Interviewer: The target is a ubiquitin conjugating enzyme E2 from Encephalitozoon cuniculi: MSNLERLLAEQENLVKSRKYKFYAIPLPERPKKNITRWECGIPGPQDDVYEGSYYTLYVDFPDDYPFSPPQVMFKYPVYHPNVYPTNQVCLDIIGDRWKPSLNIMNVLCGIQQLLGSPNTRSPANTDASGCLRRDPAGYLESVRENIKRYHSKPEWRGL

The starting design is a 63-residue minibinder: MKTPEEKLKELEDKMFEAIIELYHEVQQKNPDDPEAQLAFIKAARELVSAYKELEKIVKELEQ

Structure prediction before any mutation:
């Protein structure tokens, strides 16, 4: 029960903050009793390559949330230096830099910013990171193709 | 015969499951209606708050 009160408060904040065009829907079926899963959606950042993009994520809240970070993965493949081939997101605020004062709004905004500002020092996807470094134009074309294939519109209609 | 703590834990589990399932339905059926979503969230938060007061009372009974 300890995380439900916090999650309801964070849902309220998301519903009130409609300008971000985020969505979050709790999923009633869980693989484990102690994991609460939300389906979330975010628009891509305000860069030209991300225009019109919208990304679907799964966010898993541990039973001790907010003392442990949520786990985040994209629902579909994402071509990005900081997204593992398994679709898991590598971001410091959901890892080593997590603090219990952070919330889901911070995480979603951080992922949106990460998409447009990849961190190449510690890549989760070395092929994408290498491409960005050696062939930036080719990197952007691969991002556009990935968006066209998988991230063209939200799956949930409440936008 | 169940103890007060065991009864309270059963209520907690049922309340968690019901809130998540009902909120999922509210979101699905009212995707463009933030007032309905907020009304549910506020009611659910009040229910959780009342449960926490019951939990506090049960802990005091153990002394």
């Amino acid at each position: 029960m300890s995380n439900l009160e916090r999650l309801l408060a964070e849902q309220e904040n998301l519903v009130k903050s409609r300008k971000y065009k985020f969505y979050a829907i709790p999923l009633p079926e869980r693989p484990k009793k102690n994991i609460t899963r939300w389906e979330c959606g975010i628009p891509g950042p305000q860069d030209d390559v991300y225009e019109g993009s919208y990304y679907t994520l799964y966010v898993d809240f541990p039973d001790d949330y907010p003392f442990s970070p949520p786990q985040v993965m994209f629902k579909y493949p994402v071509y990005h230096p900081n997204v593992y081939p398994t679709n898991q997101v590598c971001l410091d605020i959901i890892g080593d830099r997590w603090k219990p004062s952070l919330n889901i709004m911070n995480v979603l905004c951080g992922i949106q910013q990460l998409l447009g500002s990849p961190n190449t020092r510690s890549p989760a996807n070395t092929d994408a990171s290498g491409c960005l470094r050696r062939d930036p134009a080719g990197y952007l074309e691969s991002v556009r193709e990935n968006i066209k294939r998988y991230h063209s519109k939200p799956e949930w209609r409440g936008l | 015969m169940k103890t007060p703590e065991e009864k309270l834990k059963e209520l907690e589990d049922k309340m968690f499951e019901a809130i998540i399932e009902l909120y999922h339905e509210v979101q699905q059926k009212n995707p463009d209606d933030p007032e309905a979503q907020l009304a549910f969230i506020k009611a659910a938060r009040e229910l959780v708050s009342a449960y926490k007061e019951l939990e506090k009372i049960v802990k005091e009974l153990e002394q």

Where do they meet?

Designer: The binder's two helices cover the target's first helix, where hydrophobic Leu4, Leu8 and Val15 lie beside polar Glu5, Gln11 and Glu12. Binder helix 1 also reaches the target strand around Pro26. All structures and outcomes here are computed, with no measured affinities behind them.

Interviewer: Each step alters the parent, the best binder so far. Can Q27L with K42R be regarded as beneficial?

Designer: Gln27, in helix 1, hydrogen-bonds to the backbone of target Ala24; Lys42, in helix 2, has no lasting partner. The pair is predicted to be highly detrimental. Leu27 only grazes target Ile25, Arg42 pairs with target Glu12, and the binder shifts. Neither substitution can be blamed alone.

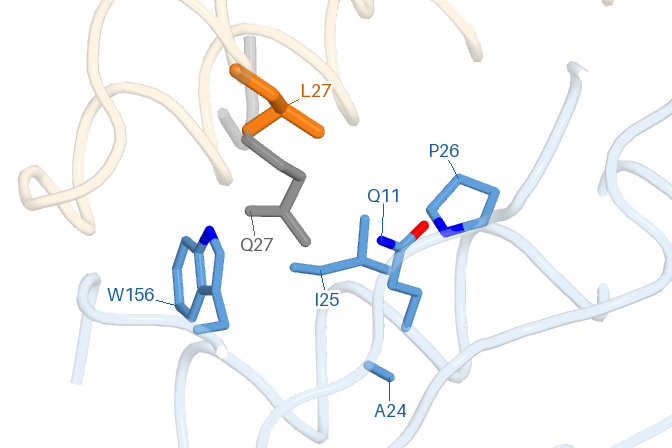
Q27L near target Ala24 and Ile25, with the old side chain gray, the new orange and target residues blue. In every panel, a dashed line is a polar contact in that particular model; only those that persist from model to model count as bonds in the text.

Interviewer: Are P31L, D32Q and I41R bad news for binding?

Designer: In the binder's loop, Pro31 rests on target Trp156 and Asp32 brushes the target's tail. Ile41, in helix 2, covers target Leu8, Gln11 and Glu12. The prediction is very bad news. No reliable binding arrangement emerges, perhaps because arginine puts charge into a sheltered spot.

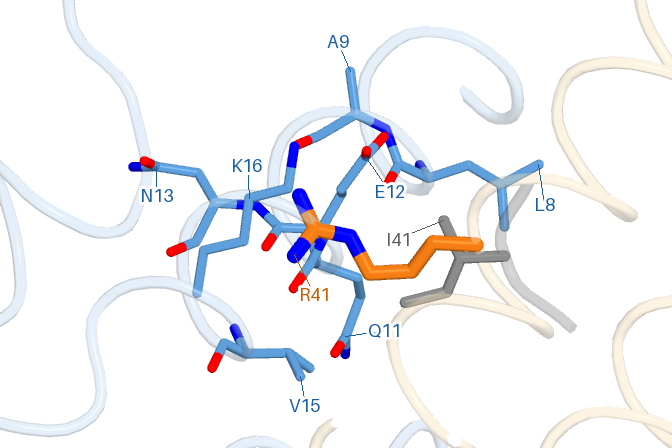
I41R near target Leu8, Gln11 and Glu12.

Interviewer: After E12L, K42R and K52A, does it bind more or less avidly?

Designer: Binder Glu12 touches target Met1, Lys42 is free, and Lys52 forms a salt bridge with target Glu5. Less avidly, the prediction says. Leu12 and Ala52 lose those contacts, and Arg42's bridge to target Glu12 apparently cannot compensate.

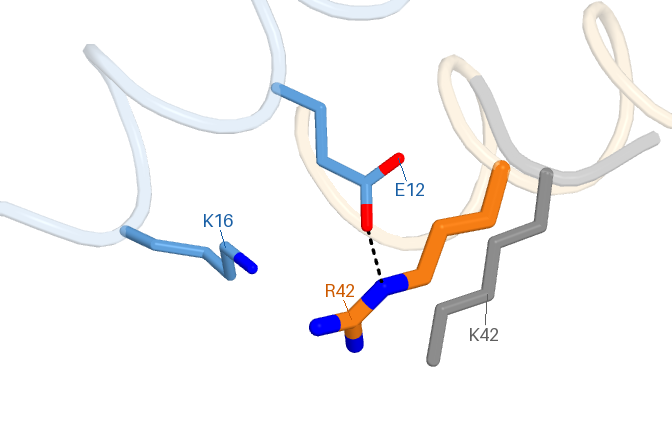
K42R beside target Glu12 and Lys16.

Interviewer: Do E21Y, H24T and R45Y benefit engagement?

Designer: Glu21 grazes target Pro28, His24 hydrogen-bonds to target Pro26's backbone, and Arg45 lies on target Leu8 while bridging to Glu12. They are computed to be strongly detrimental. The binder's placement becomes uncertain; threonine may be too short to replace histidine's bond.

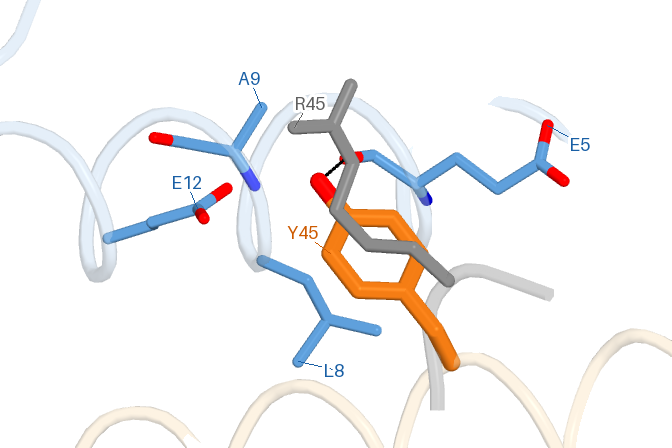
R45Y near target Leu8, Ala9 and Glu12.

Interviewer: Is P34W with K42E bad news?

Designer: Pro34, early in helix 2, touches target Arg18, while Lys42 is unpaired. Yes, very bad news for predicted binding. There is no dependable complex, possibly because Glu42 repels target Glu12 or tryptophan is too bulky.

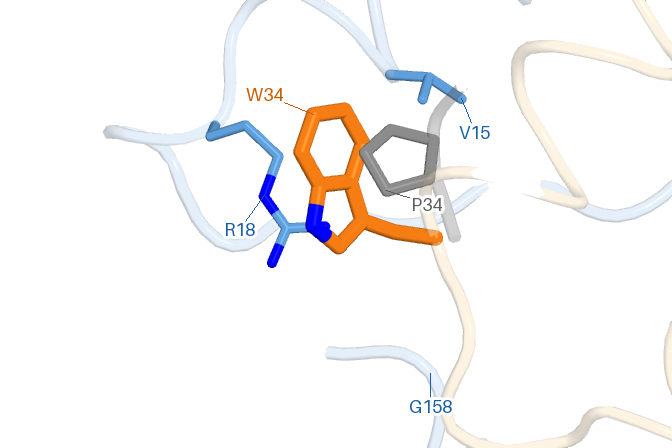
P34W near target Val15 and Arg18.

Interviewer: Is binding more or less avid after I20A, P34L and Y51F?

Designer: Ile20, in helix 1, meets target Pro26, Pro34 meets target Arg18, and Tyr51 skims target Met1. Less avid, as modelled. Ala20 and Leu34 still reach the target, but Phe51 does not, and binder Met15 and Ile19 lose their packing, which may explain the drop.

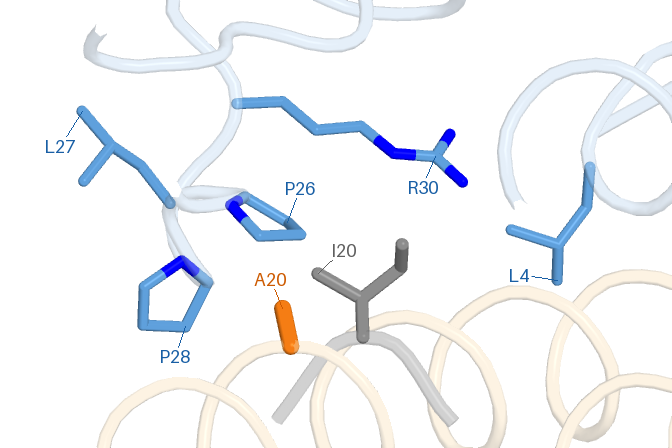
I20A near target Pro26 and Pro28.

Interviewer: Can I20T with K42R be called beneficial?

Designer: Ile20 again starts against target Pro26, and Lys42 without a partner. No, the pair is predicted to be inconsequential. Thr20 makes only glancing contact while Arg42 bridges to target Glu12, so a loss and a gain may cancel.

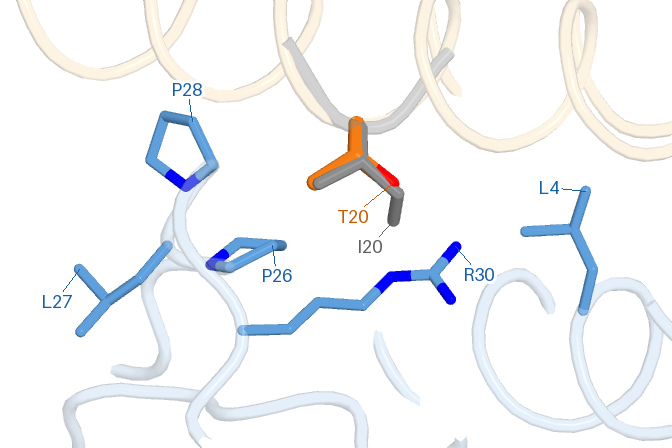
I20T near target Pro26, Leu27 and Pro28.

Interviewer: Do P34D and A44Y spell bad news?

Designer: Pro34 adjoins target Arg18, and Ala44, in helix 2, sits against target Leu8. Yes, binding is expected to be far weaker. No convincing fit remains, plausibly because tyrosine cannot squeeze into an alanine's space.

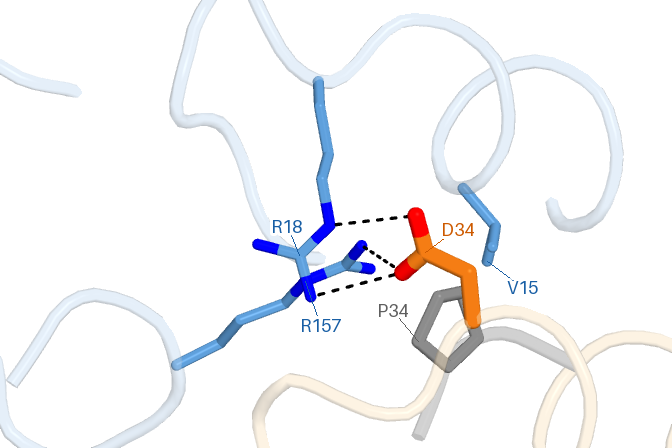
P34D near target Val15 and Arg18.

Interviewer: With Q27N and L38G, is binding more or less avid?

Designer: Gln27 bonds to target Ala24, and Leu38 covers target Glu12, Val15 and Lys16. Much less avid, by prediction. The binder has no well-defined position. Glycine removes a hydrophobic side chain and may loosen helix 2, while asparagine shortens the amide's reach.

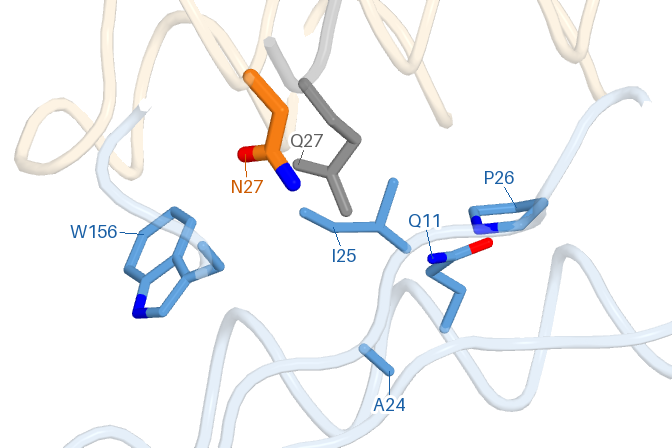
Q27N near target Ala24 and Ile25.

Interviewer: Are E17D, I20F and V48A beneficial?

Designer: Glu17, in helix 1, has no stable contact, Ile20 touches target Pro26, and Val48, in helix 2, touches target Leu4 and Glu5. Yes, the predicted benefit is large, and this becomes the parent. Phe20 spans target Leu4, Leu7, Leu8 and Pro26, Asp17 forms a salt bridge with target Arg30, and Ala48 keeps target Leu4. The ring probably fills a hydrophobic hollow between helix and strand, though the substitutions share the credit.

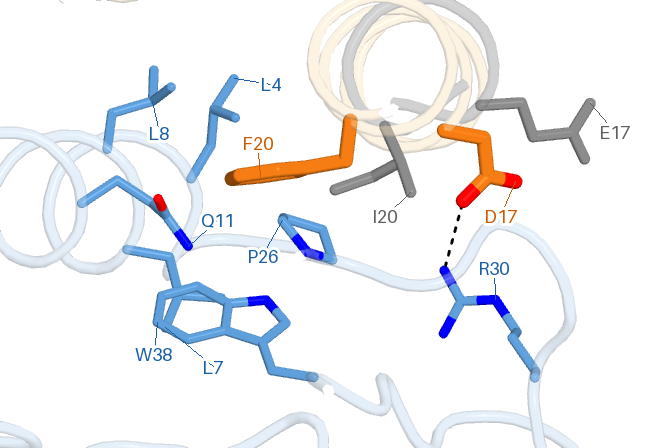
I20F and E17D with target Leu4, Leu7, Leu8, Pro26 and Arg30.

Interviewer: Is Y23L with K42R bad news for that parent?

Designer: Tyr23, in helix 1, hydrogen-bonds to target Gln11 and leans on Pro26; Lys42 grazes target Glu12. No, the prediction is good news, and both are carried forward. Leu23 keeps the packing, binder Gln27 switches its bond from target Ala24 to Gln11, and Arg42 bridges to target Glu12. Earlier sets containing K42R bring no gain, so leucine or the new surroundings may matter.

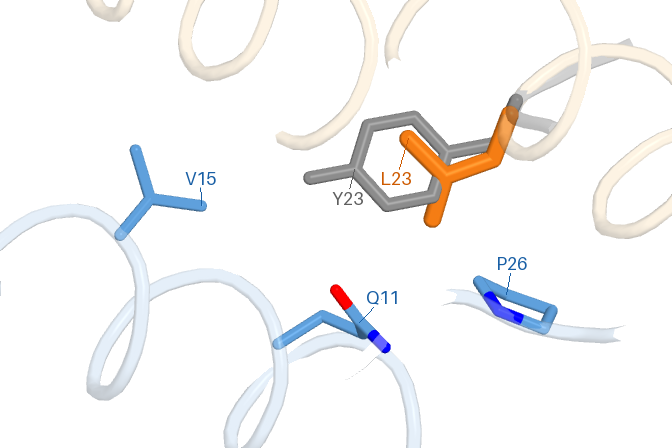
Y23L near target Gln11 and Pro26.

Interviewer: After Q28T and P34E, does it bind more or less avidly?

Designer: Gln28 skims target Ile25 and Trp156, and Pro34 now just brushes target Val15. Apparently neither; computed binding looks unchanged, so the parent stays. Thr28 remains peripheral, and Glu34 gains contact with target Val15 and Arg18, perhaps offset by packing lost elsewhere.

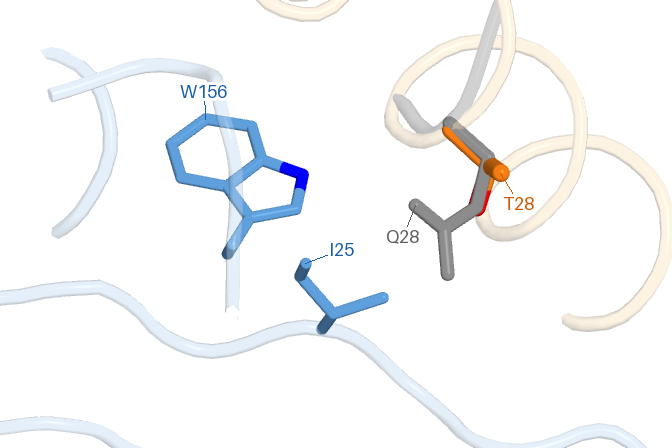
Q28T near target Ile25 and Trp156.

Interviewer: Can Q27L, P34E and E60K be regarded as beneficial?

Designer: Gln27 bonds to target Gln11 and, through its backbone, to target Trp156. Pro34 brushes target Val15, and Glu60 is off the interface. No, they are predicted to be highly detrimental. Glu34 pairs with target Arg18, but Leu27 loses both bonds and binder His24 loses its own, a likely cost.

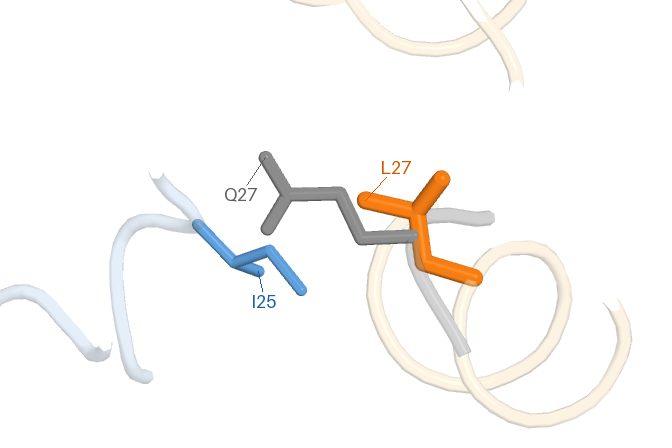
Q27L beside target Ile25.

Interviewer: Are F16K, Q27L and K52A bad news?

Designer: Phe16, in helix 1, covers target Leu4, Leu7 and Thr36, Gln27 has those two bonds, and Lys52 is now unpaired. Neither good nor bad, as modelled, and the parent stays. Binder Lys16 hydrogen-bonds to target Asn3 and Thr36 and bridges to Asp63. Leu27 keeps the backbone bond to target Trp156. Together these may offset the missing amide.

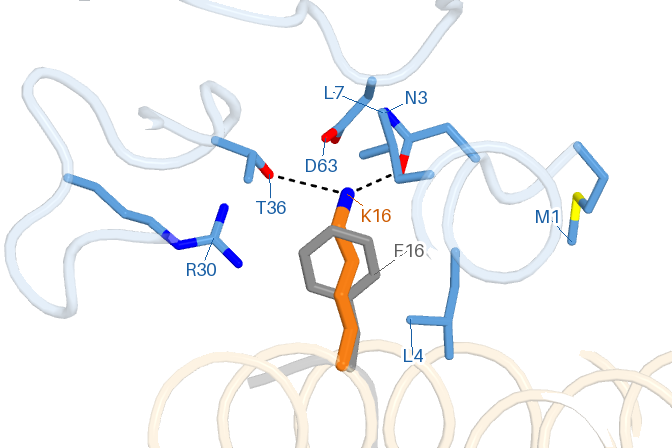
F16K near target Asn3, Thr36 and Asp63.

Interviewer: Do E12H, L23F and R42L make binding more or less avid?

Designer: Binder Glu12 touches target Met1, Leu23 meets target Gln11 and Pro26, and Arg42 pairs with target Glu12. Far less avid, by prediction. His12 and Phe23 keep their partners, but the salt bridge goes and binder Gln27 returns to target Ala24. A ring at 23 may keep it from target Gln11.

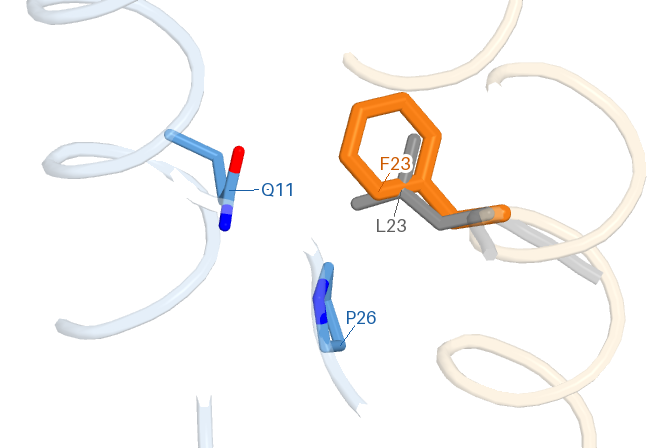
L23F beside target Gln11 and Pro26.

Interviewer: Does engagement benefit from E21K, R42N and R45E?

Designer: Glu21 grazes target Pro28, both arginines bridge to target Glu12, and Arg45 also reaches target Glu5. No, the set is computed to be inconsequential and is not kept. The bridges vanish, Glu45 still lies on target Leu8, and Lys21 settles against target Pro28. Those bridges therefore seem dispensable, unless the new contacts compensate.

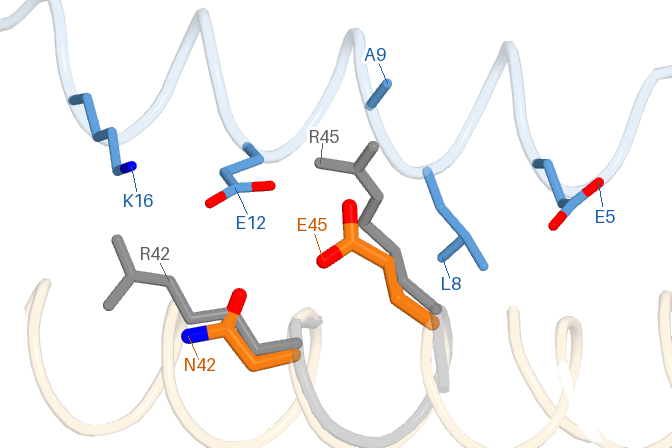
R45E and R42N near target Glu5, Leu8 and Glu12.

Interviewer: Would D17N, D32M and I41D be bad news?

Designer: Asp17 pairs with target Arg30, Asp32 brushes the target's tail, and Ile41 rests on target Gln11 and Glu12. Yes, the prediction is very bad news. No trustworthy complex emerges. Aspartate at 41 probably sacrifices packing and repels target Glu12, and Asn17 cannot form a salt bridge.

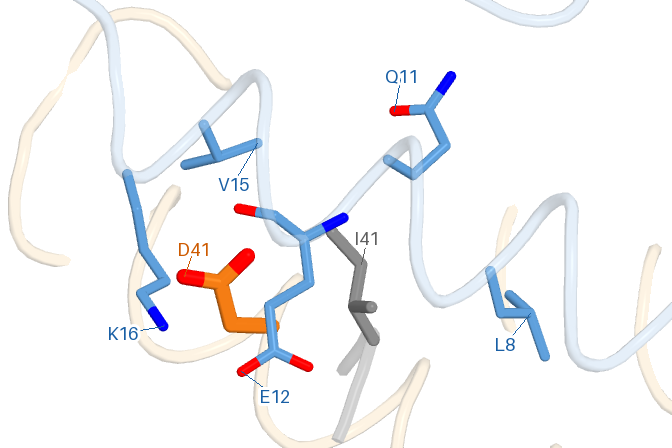
I41D near target Gln11 and Glu12.

Interviewer: After just Q27L and P34E, does it bind more or less avidly?

Designer: Gln27 holds target Gln11 and Trp156, and Pro34 skims target Val15. Much less avidly, the prediction suggests. Glu34 bridges to target Arg18, but Leu27 loses both bonds, the binder shifts, and Phe20 leaves target Leu4. The damage thus needs no E60K. Each substitution is tolerated in another set, so the combination may be responsible.

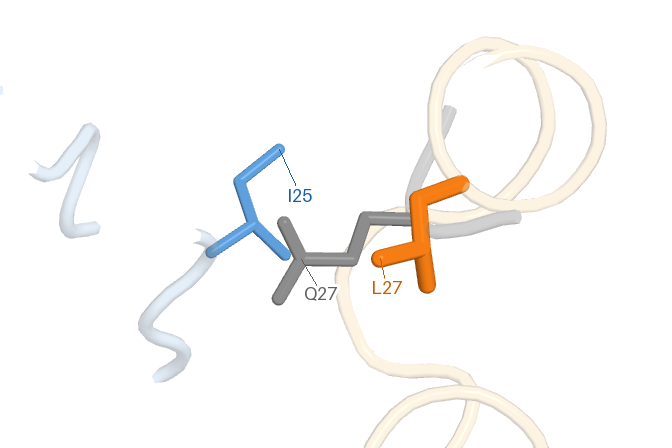
Q27L next to target Ile25.

Interviewer: Which design comes out best?

Designer: The one carrying E17D, I20F, Y23L, K42R and V48A, predicted to bind far better than the start: MKTPEEKLKELEDKMFDAIFELLHEVQQKNPDDPEAQLAFIRAARELASAYKELEKIVKELEQ

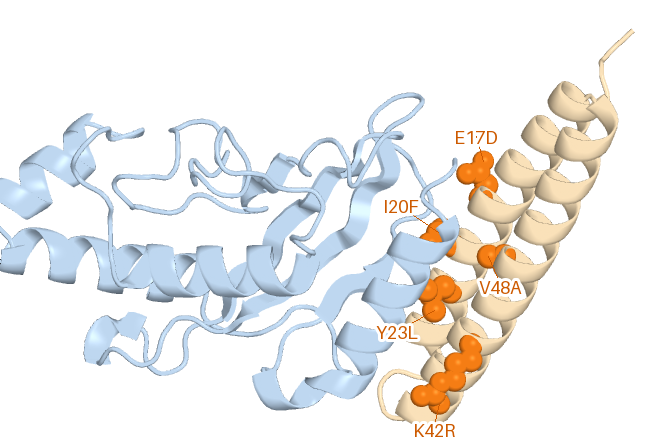
The final complex, with the target pale blue, the binder pale orange and changed side chains as orange spheres.

Interviewer: What does this target want from a binder?

Designer: The predictions favor hydrophobic cover for target Leu4, Leu7, Leu8 and Pro26, with an aromatic ring at binder position 20, leucine at 23 and small residues at 44 and 48. Binder Leu38 and Ile41 extend that cover along the target helix. Around it, they favor hydrogen bonds from His24 and Gln27, and Asp17 facing target Arg30. Arginines at 42 and 45 suit the target's glutamates but appear replaceable.

Since substitutions come in groups, the warnings are inferences: avoid charge at 41, bulk at 44, glycine at 38, a ring at 23, and Leu27 together with Glu34.